The target is a helix-turn-helix transcriptional regulator from Brucella. The site is a mostly helical surface with adjoining loops, and the binder is a nanobody (VHH).

Target sequence: MAAKQARSSDRHSSKLYLHEWLKKKQLTAEGLAEKLNTSKSVVSKLANGRQQYTQDWLERISFVFNCDPVALLRDPDCESADEILKKLDKDARERALKVLKALT

Starting nanobody: EVQLVESGGGVVQPGGSLRLSCAASGSITRRKIMAWYRQAPGKQRELVALILTSGGTDSADSVKGRFTISRVNAKDTVYLQMNSLRPEDTALYYCYMRLYGGFSPTNYWGQGTLVTVSS

Numbering runs sequentially along each chain, without an antibody scheme. At the outset, target F63 sits among binder I33, Y37, L47, L50, Y96 and R98. CDR2 meets the charged target residues D56, E59 and R60, while CDR3 lies along target N66 to P69. All structures here are modelled, and all binding effects are computed from them rather than measured. Each candidate is one substitution in the current lead, initially the starting nanobody.

## Candidate 1: P105A

P105A replaces a CDR3 proline resting against target C67. In summary, the predicted change is neutral. Alanine keeps no steady hold on the target, suggesting that the proline's contact is worth little here. The current lead retains P105.

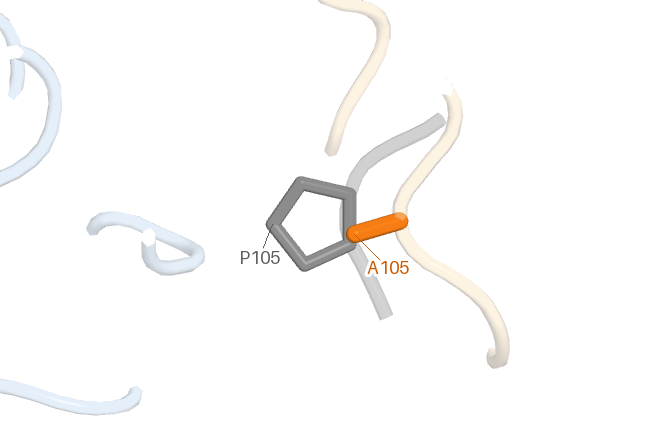
P105A, with the old binder laid onto the new pose; close-ups show the old side chain gray, the new one orange and any target residues blue. Dashes in these pictures mark polar contacts in a single prediction; the description keeps to bonds found in a majority of the models.

## Candidate 2: R98Q

R98Q alters a CDR3 arginine that lies against target F63 and N66, hydrogen bonding to N66 and the backbone of target S62 and F63. What it does, basically, is boost predicted binding, and this becomes the current lead. Glutamine keeps the F63 packing and the N66 hydrogen bond. With no contact gained, the reason is uncertain, but a shorter, uncharged side chain may be easier to bury beside an aromatic ring.

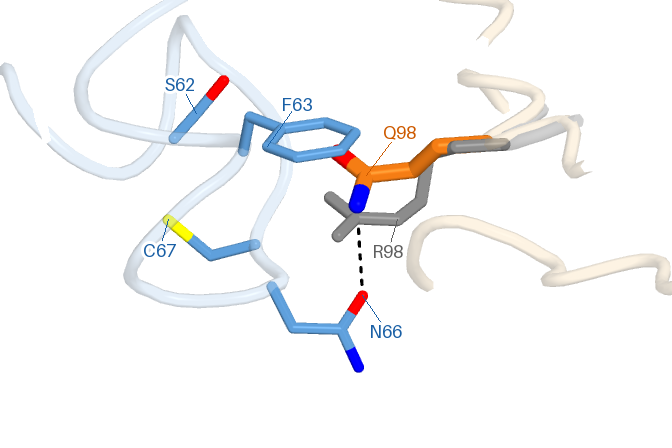
R98Q with target S62, F63, N66 and C67.

## Candidate 3: A35N

A35N puts an amide in place of a CDR1 alanine that only grazes target F63. Introducing it is predicted to lower binding sharply. Asparagine reaches the ring, but binder I33, L47 and L50 all lose their packing against it, while binder Y100 picks up target C67. The larger, polar side chain probably disrupts the hydrophobic pocket that receives F63.

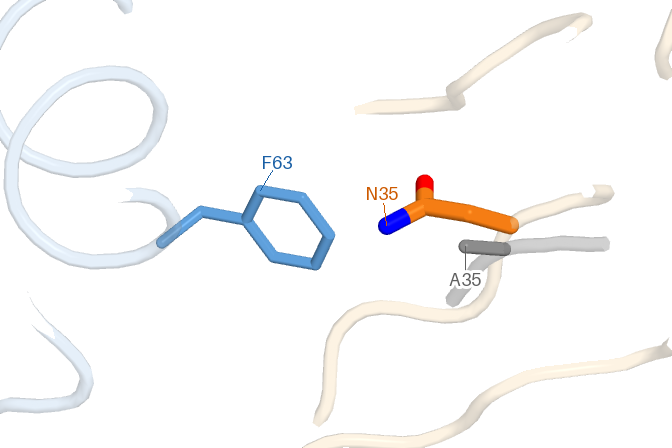
A35N beside target F63.

## Candidate 4: G101P

G101P changes a CDR3 glycine whose backbone hydrogen bonds to target D68. As far as modelled binding goes, it is detrimental. Proline makes no lasting target contact, and binder Y100 comes away from target E59. Proline lacks a backbone NH and restricts loop shape, either of which could explain the lost bond.

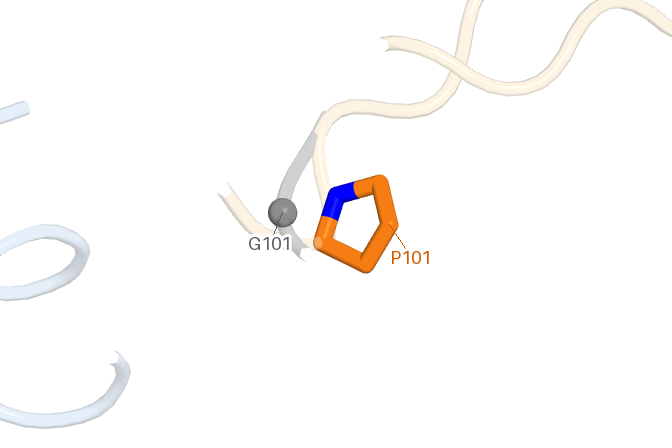
G101P, with the old binder superimposed on the new pose.

## Candidate 5: Y100R

Y100R exchanges a CDR3 tyrosine lying across target E59, D68 and P69. Once it is in the sequence, affinity is expected to be lower. Arginine keeps P69 and hydrogen bonds to target S62, and binder T53 gains packing on E59. Despite the acidic neighbours, no salt bridge appears, so a broad ring seems more useful here than a positive charge.

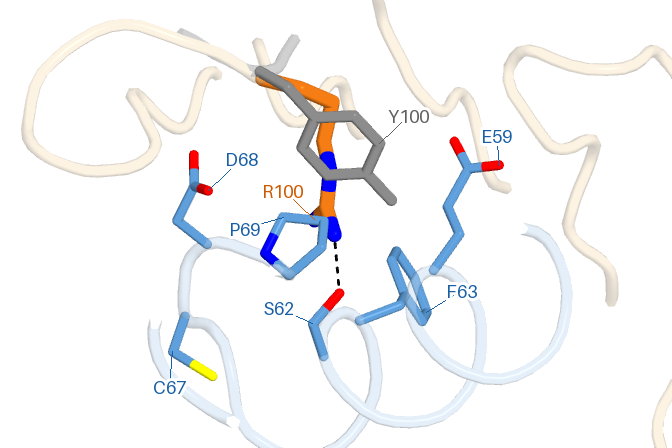
Y100R with target E59, S62, D68 and P69 among the residues drawn.

## Candidate 6: Y100P

Y100P replaces the same tyrosine, still against target E59, D68 and P69. The prediction, in short, is a setback. Proline only brushes D68. Binder T53 gains packing on E59 and binder F103 on target E83, but these apparently cannot make up for the surface the tyrosine covered.

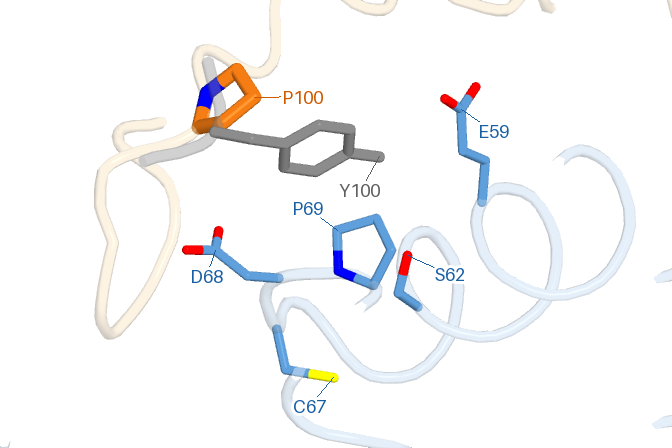
Y100P with target E59, S62, C67, D68 and P69.

## Candidate 7: L52V

L52V shortens a CDR2 leucine seated against target D56 and R60. Its basic effect is to reduce computed binding greatly. Valine touches D56 and target E59 but loses R60, while the backbone of binder S59 gains a hydrogen bond to target N37. Leucine's extra reach probably matters for covering the aliphatic stem of R60.

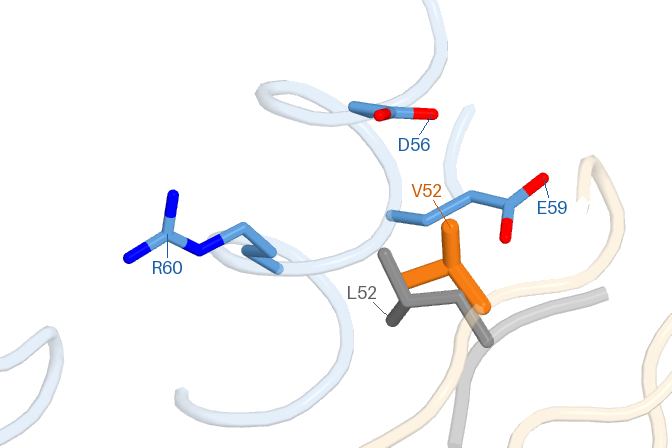
L52V with target D56, E59 and R60.

## Candidate 8: S59N

S59N enlarges a CDR2 serine with no consistent target contact. Introducing it is expected to leave binding about intact. Asparagine just skims target N37, apparently too lightly to matter, and the current lead keeps serine.

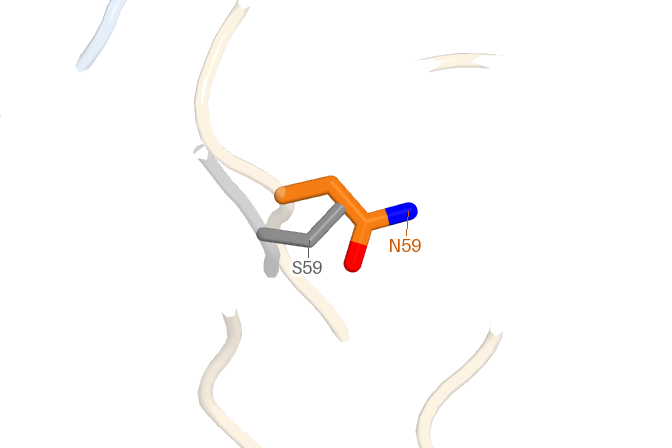
S59N, with no target residue near enough to draw.

## Candidate 9: S59G

S59G removes the side chain of that same unengaged serine. For predicted binding, it is neutral. Glycine also stays clear of the target, and new packing between binder F103 and target E83 brings no evident gain. Binder position 59 looks peripheral, and the current lead still carries only R98Q.

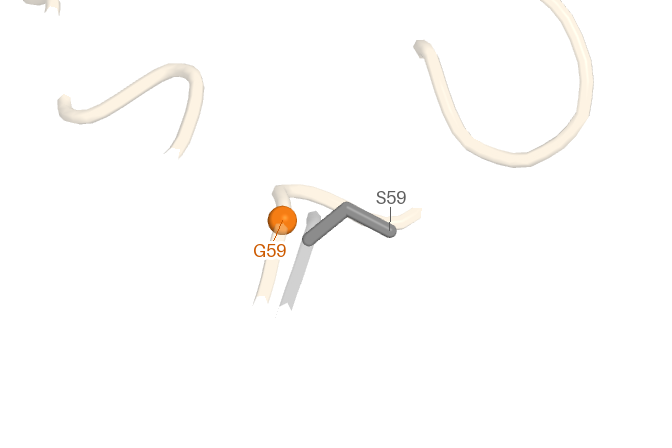
Close-up of S59G on the binder.

## Candidate 10: Q98H

Q98H replaces the CDR3 glutamine that touches target F63 and hydrogen bonds to target N66. With it in place, computed affinity is essentially unchanged. Histidine lies against both residues and bonds to the backbone of target C67, while binder Y100 gains a hydrogen bond to target E59. This looks like an even trade, and glutamine stays.

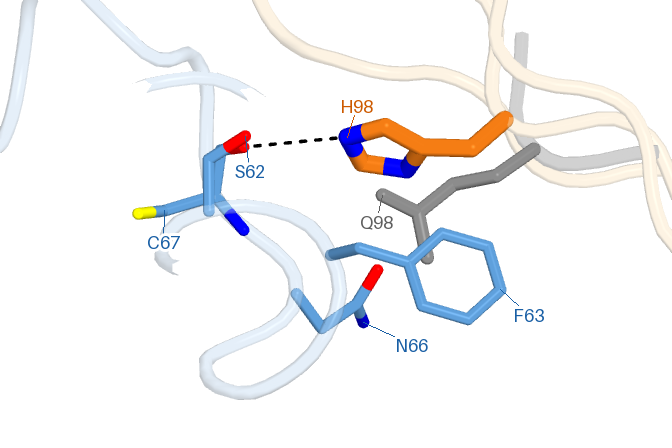
Q98H with target S62, F63, N66 and C67.

## Candidate 11: S54T

S54T adds a methyl group to a CDR2 serine that hydrogen bonds to target D56. In summary, it is a predicted improvement, and it joins R98Q in the current lead. Threonine keeps the bond and packs against target Q55 and D56. Target E59 gains packing from binder T53 and loses it from binder Y100. The likely benefit is covering more helix without giving up the hydroxyl.

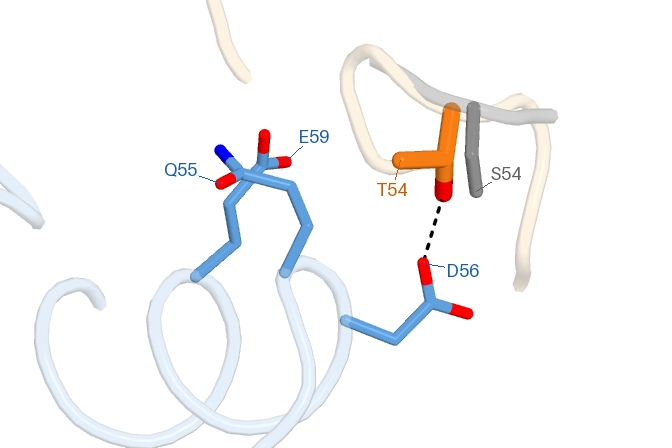
S54T with target Q55, D56 and E59.

## Candidate 12: F103G

F103G strips the ring from a CDR3 residue that leans on target R74 and bonds backbone to backbone with target D68. What this does is leave modelled binding much as it was. Glycine hardly reaches D68, and the backbone of binder T57 loses a hydrogen bond to target R60. The ring's partners vary between models, so it may never be firmly seated. The substitution is not carried forward.

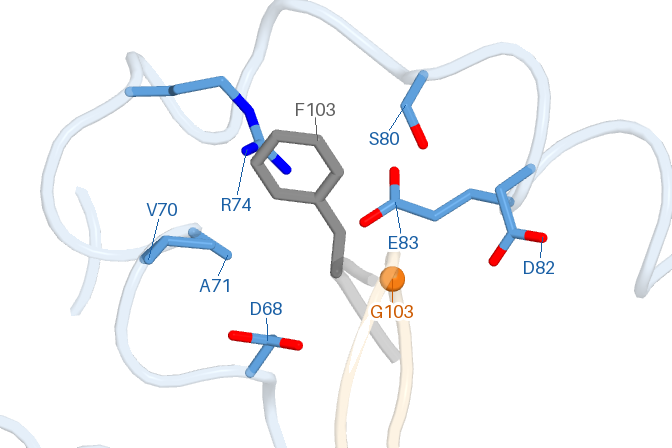
F103G with nearby target residues, including D68, R74 and E83.

## Candidate 13: Q98H

Q98H returns, now alongside binder T54. Here the glutamine rests on target F63 and hydrogen bonds to both its backbone and target N66. Introducing histidine is predicted to lower binding. It again touches F63 and N66 and bonds to the backbone of target C67, while binder G102 loses a backbone bond to target D68. Glutamine now has the F63 backbone bond to forfeit too, which may be why the trade is no longer even.

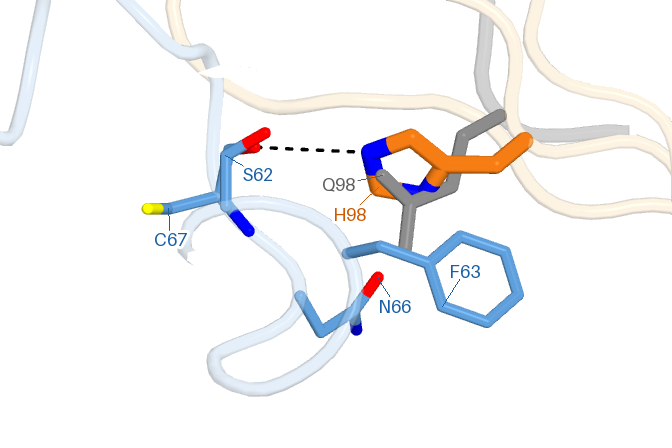
Q98H shown against target S62, F63, N66 and C67.

## Candidate 14: T53M

T53M replaces a CDR2 threonine that packs against target E59 and hydrogen bonds to it through side chain and backbone. As far as predicted binding goes, it is beneficial, and it enters the current lead.

Methionine gives up the side-chain bond, keeps the other E59 contacts and extends to target P69. Elsewhere, binder R31 forms a salt bridge with target D68, which loses its bonds to the backbone of binder G101 and G102. Binder T54 gains a backbone bond to E59, and binder Q98 settles against target N66. The longer nonpolar reach plausibly helps, though these rearrangements may contribute too.

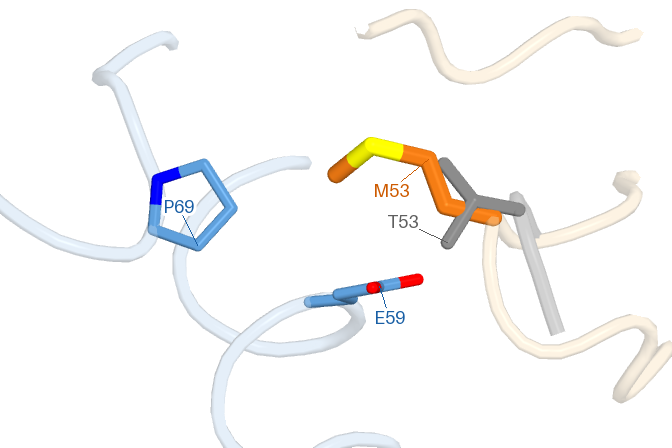
T53M with target E59 and P69.

## Candidate 15: A35I

A35I enlarges the CDR1 alanine, which now sits against target F63. Once it is in, expected affinity is far lower. No reliable bound arrangement emerges, so there are no new contacts to interpret. Since polar asparagine and nonpolar isoleucine both fare badly, size is the likely problem.

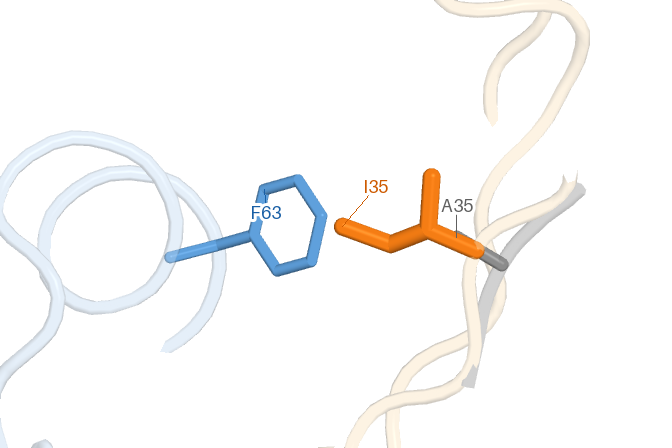
A35I beside target F63, with the variant laid onto the earlier design's pose.

## Candidate 16: Y100G

Y100G removes the CDR3 ring now covering target C67, D68 and P69. The prediction amounts to a large setback. Glycine scarcely meets D68. Binder T54 loses its backbone bond to target E59, and binder Q98 loses its bond to target F63 and its packing on target N66. Binder G102 gains a backbone bond to D68, and binder F103 finds target W21 and A71. Such widespread change suggests that tyrosine also helps position the loop.

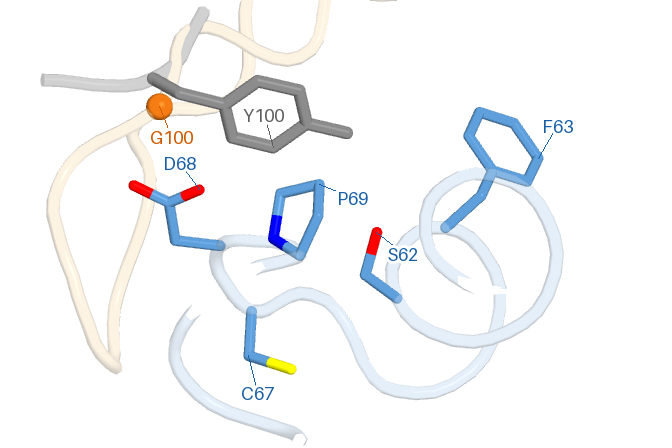
Y100G with target S62, F63, C67, D68 and P69.

## Candidate 17: Q98R

Q98R restores the original CDR3 arginine where glutamine packs against, and hydrogen bonds to, target F63 and N66. What it does is reduce predicted binding severely. Arginine makes similar contacts, bonding to the backbone of target S62 instead of F63. However, binder A35 and Y37 lose F63, and binder I33 loses target E59. New contacts from binder G101 to target D68 and binder F103 to target D82 do not compensate. The longer side chain may keep F63 from seating fully.

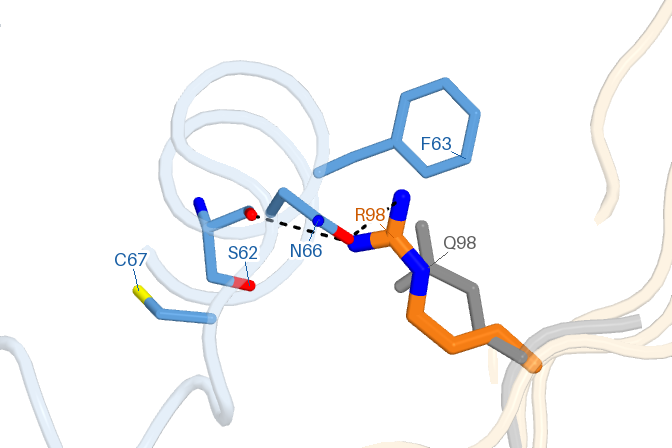
Q98R with target S62, F63, N66 and C67, the old binder laid onto the new pose.

## The resulting design

The best design is candidate 14, T53M/S54T/R98Q. It is predicted to bind far better than the start, and its interface is modelled with confidence.

Final sequence: EVQLVESGGGVVQPGGSLRLSCAASGSITRRKIMAWYRQAPGKQRELVALILMTGGTDSADSVKGRFTISRVNAKDTVYLQMNSLRPEDTALYYCYMQLYGGFSPTNYWGQGTLVTVSS

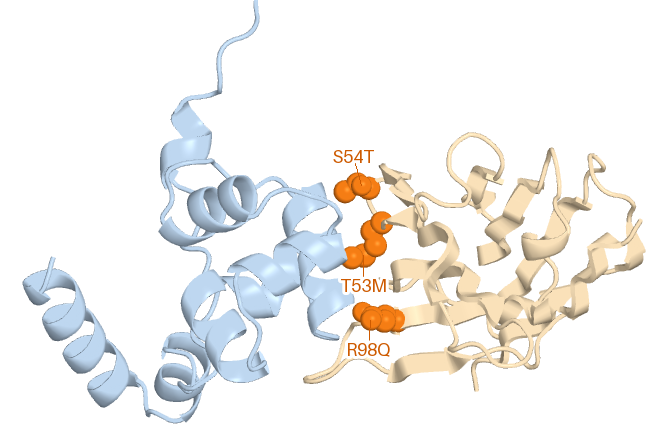
The final complex, with the target pale blue, the binder pale orange and the T53M/S54T/R98Q side chains as orange spheres.

## What this target wants

The predictions favor a hydrophobic pocket for target F63, built from binder I33, A35, Y37, L47, L50 and Y96, with position 35 kept small. Beside it, glutamine at binder 98 suits the target's F63 backbone and N66.

Along the target's D56, E59 and R60, they favor leucine's reach at binder 52, a long nonpolar methionine at 53 and threonine's hydroxyl and methyl at 54. Binder Y100 covers target C67 to P69. Salt bridges from binder D58 to target R60 and binder R31 to target D68 complete the picture, though neither is tested directly.

The changes to avoid in the binder, on these predictions, are bulk at 35, shortening at 52, arginine or histidine at 98 in the final setting, loss of the aromatic ring at 100 and proline at 101. The substitutions tried at binder 59, 103 and 105 make little computed difference.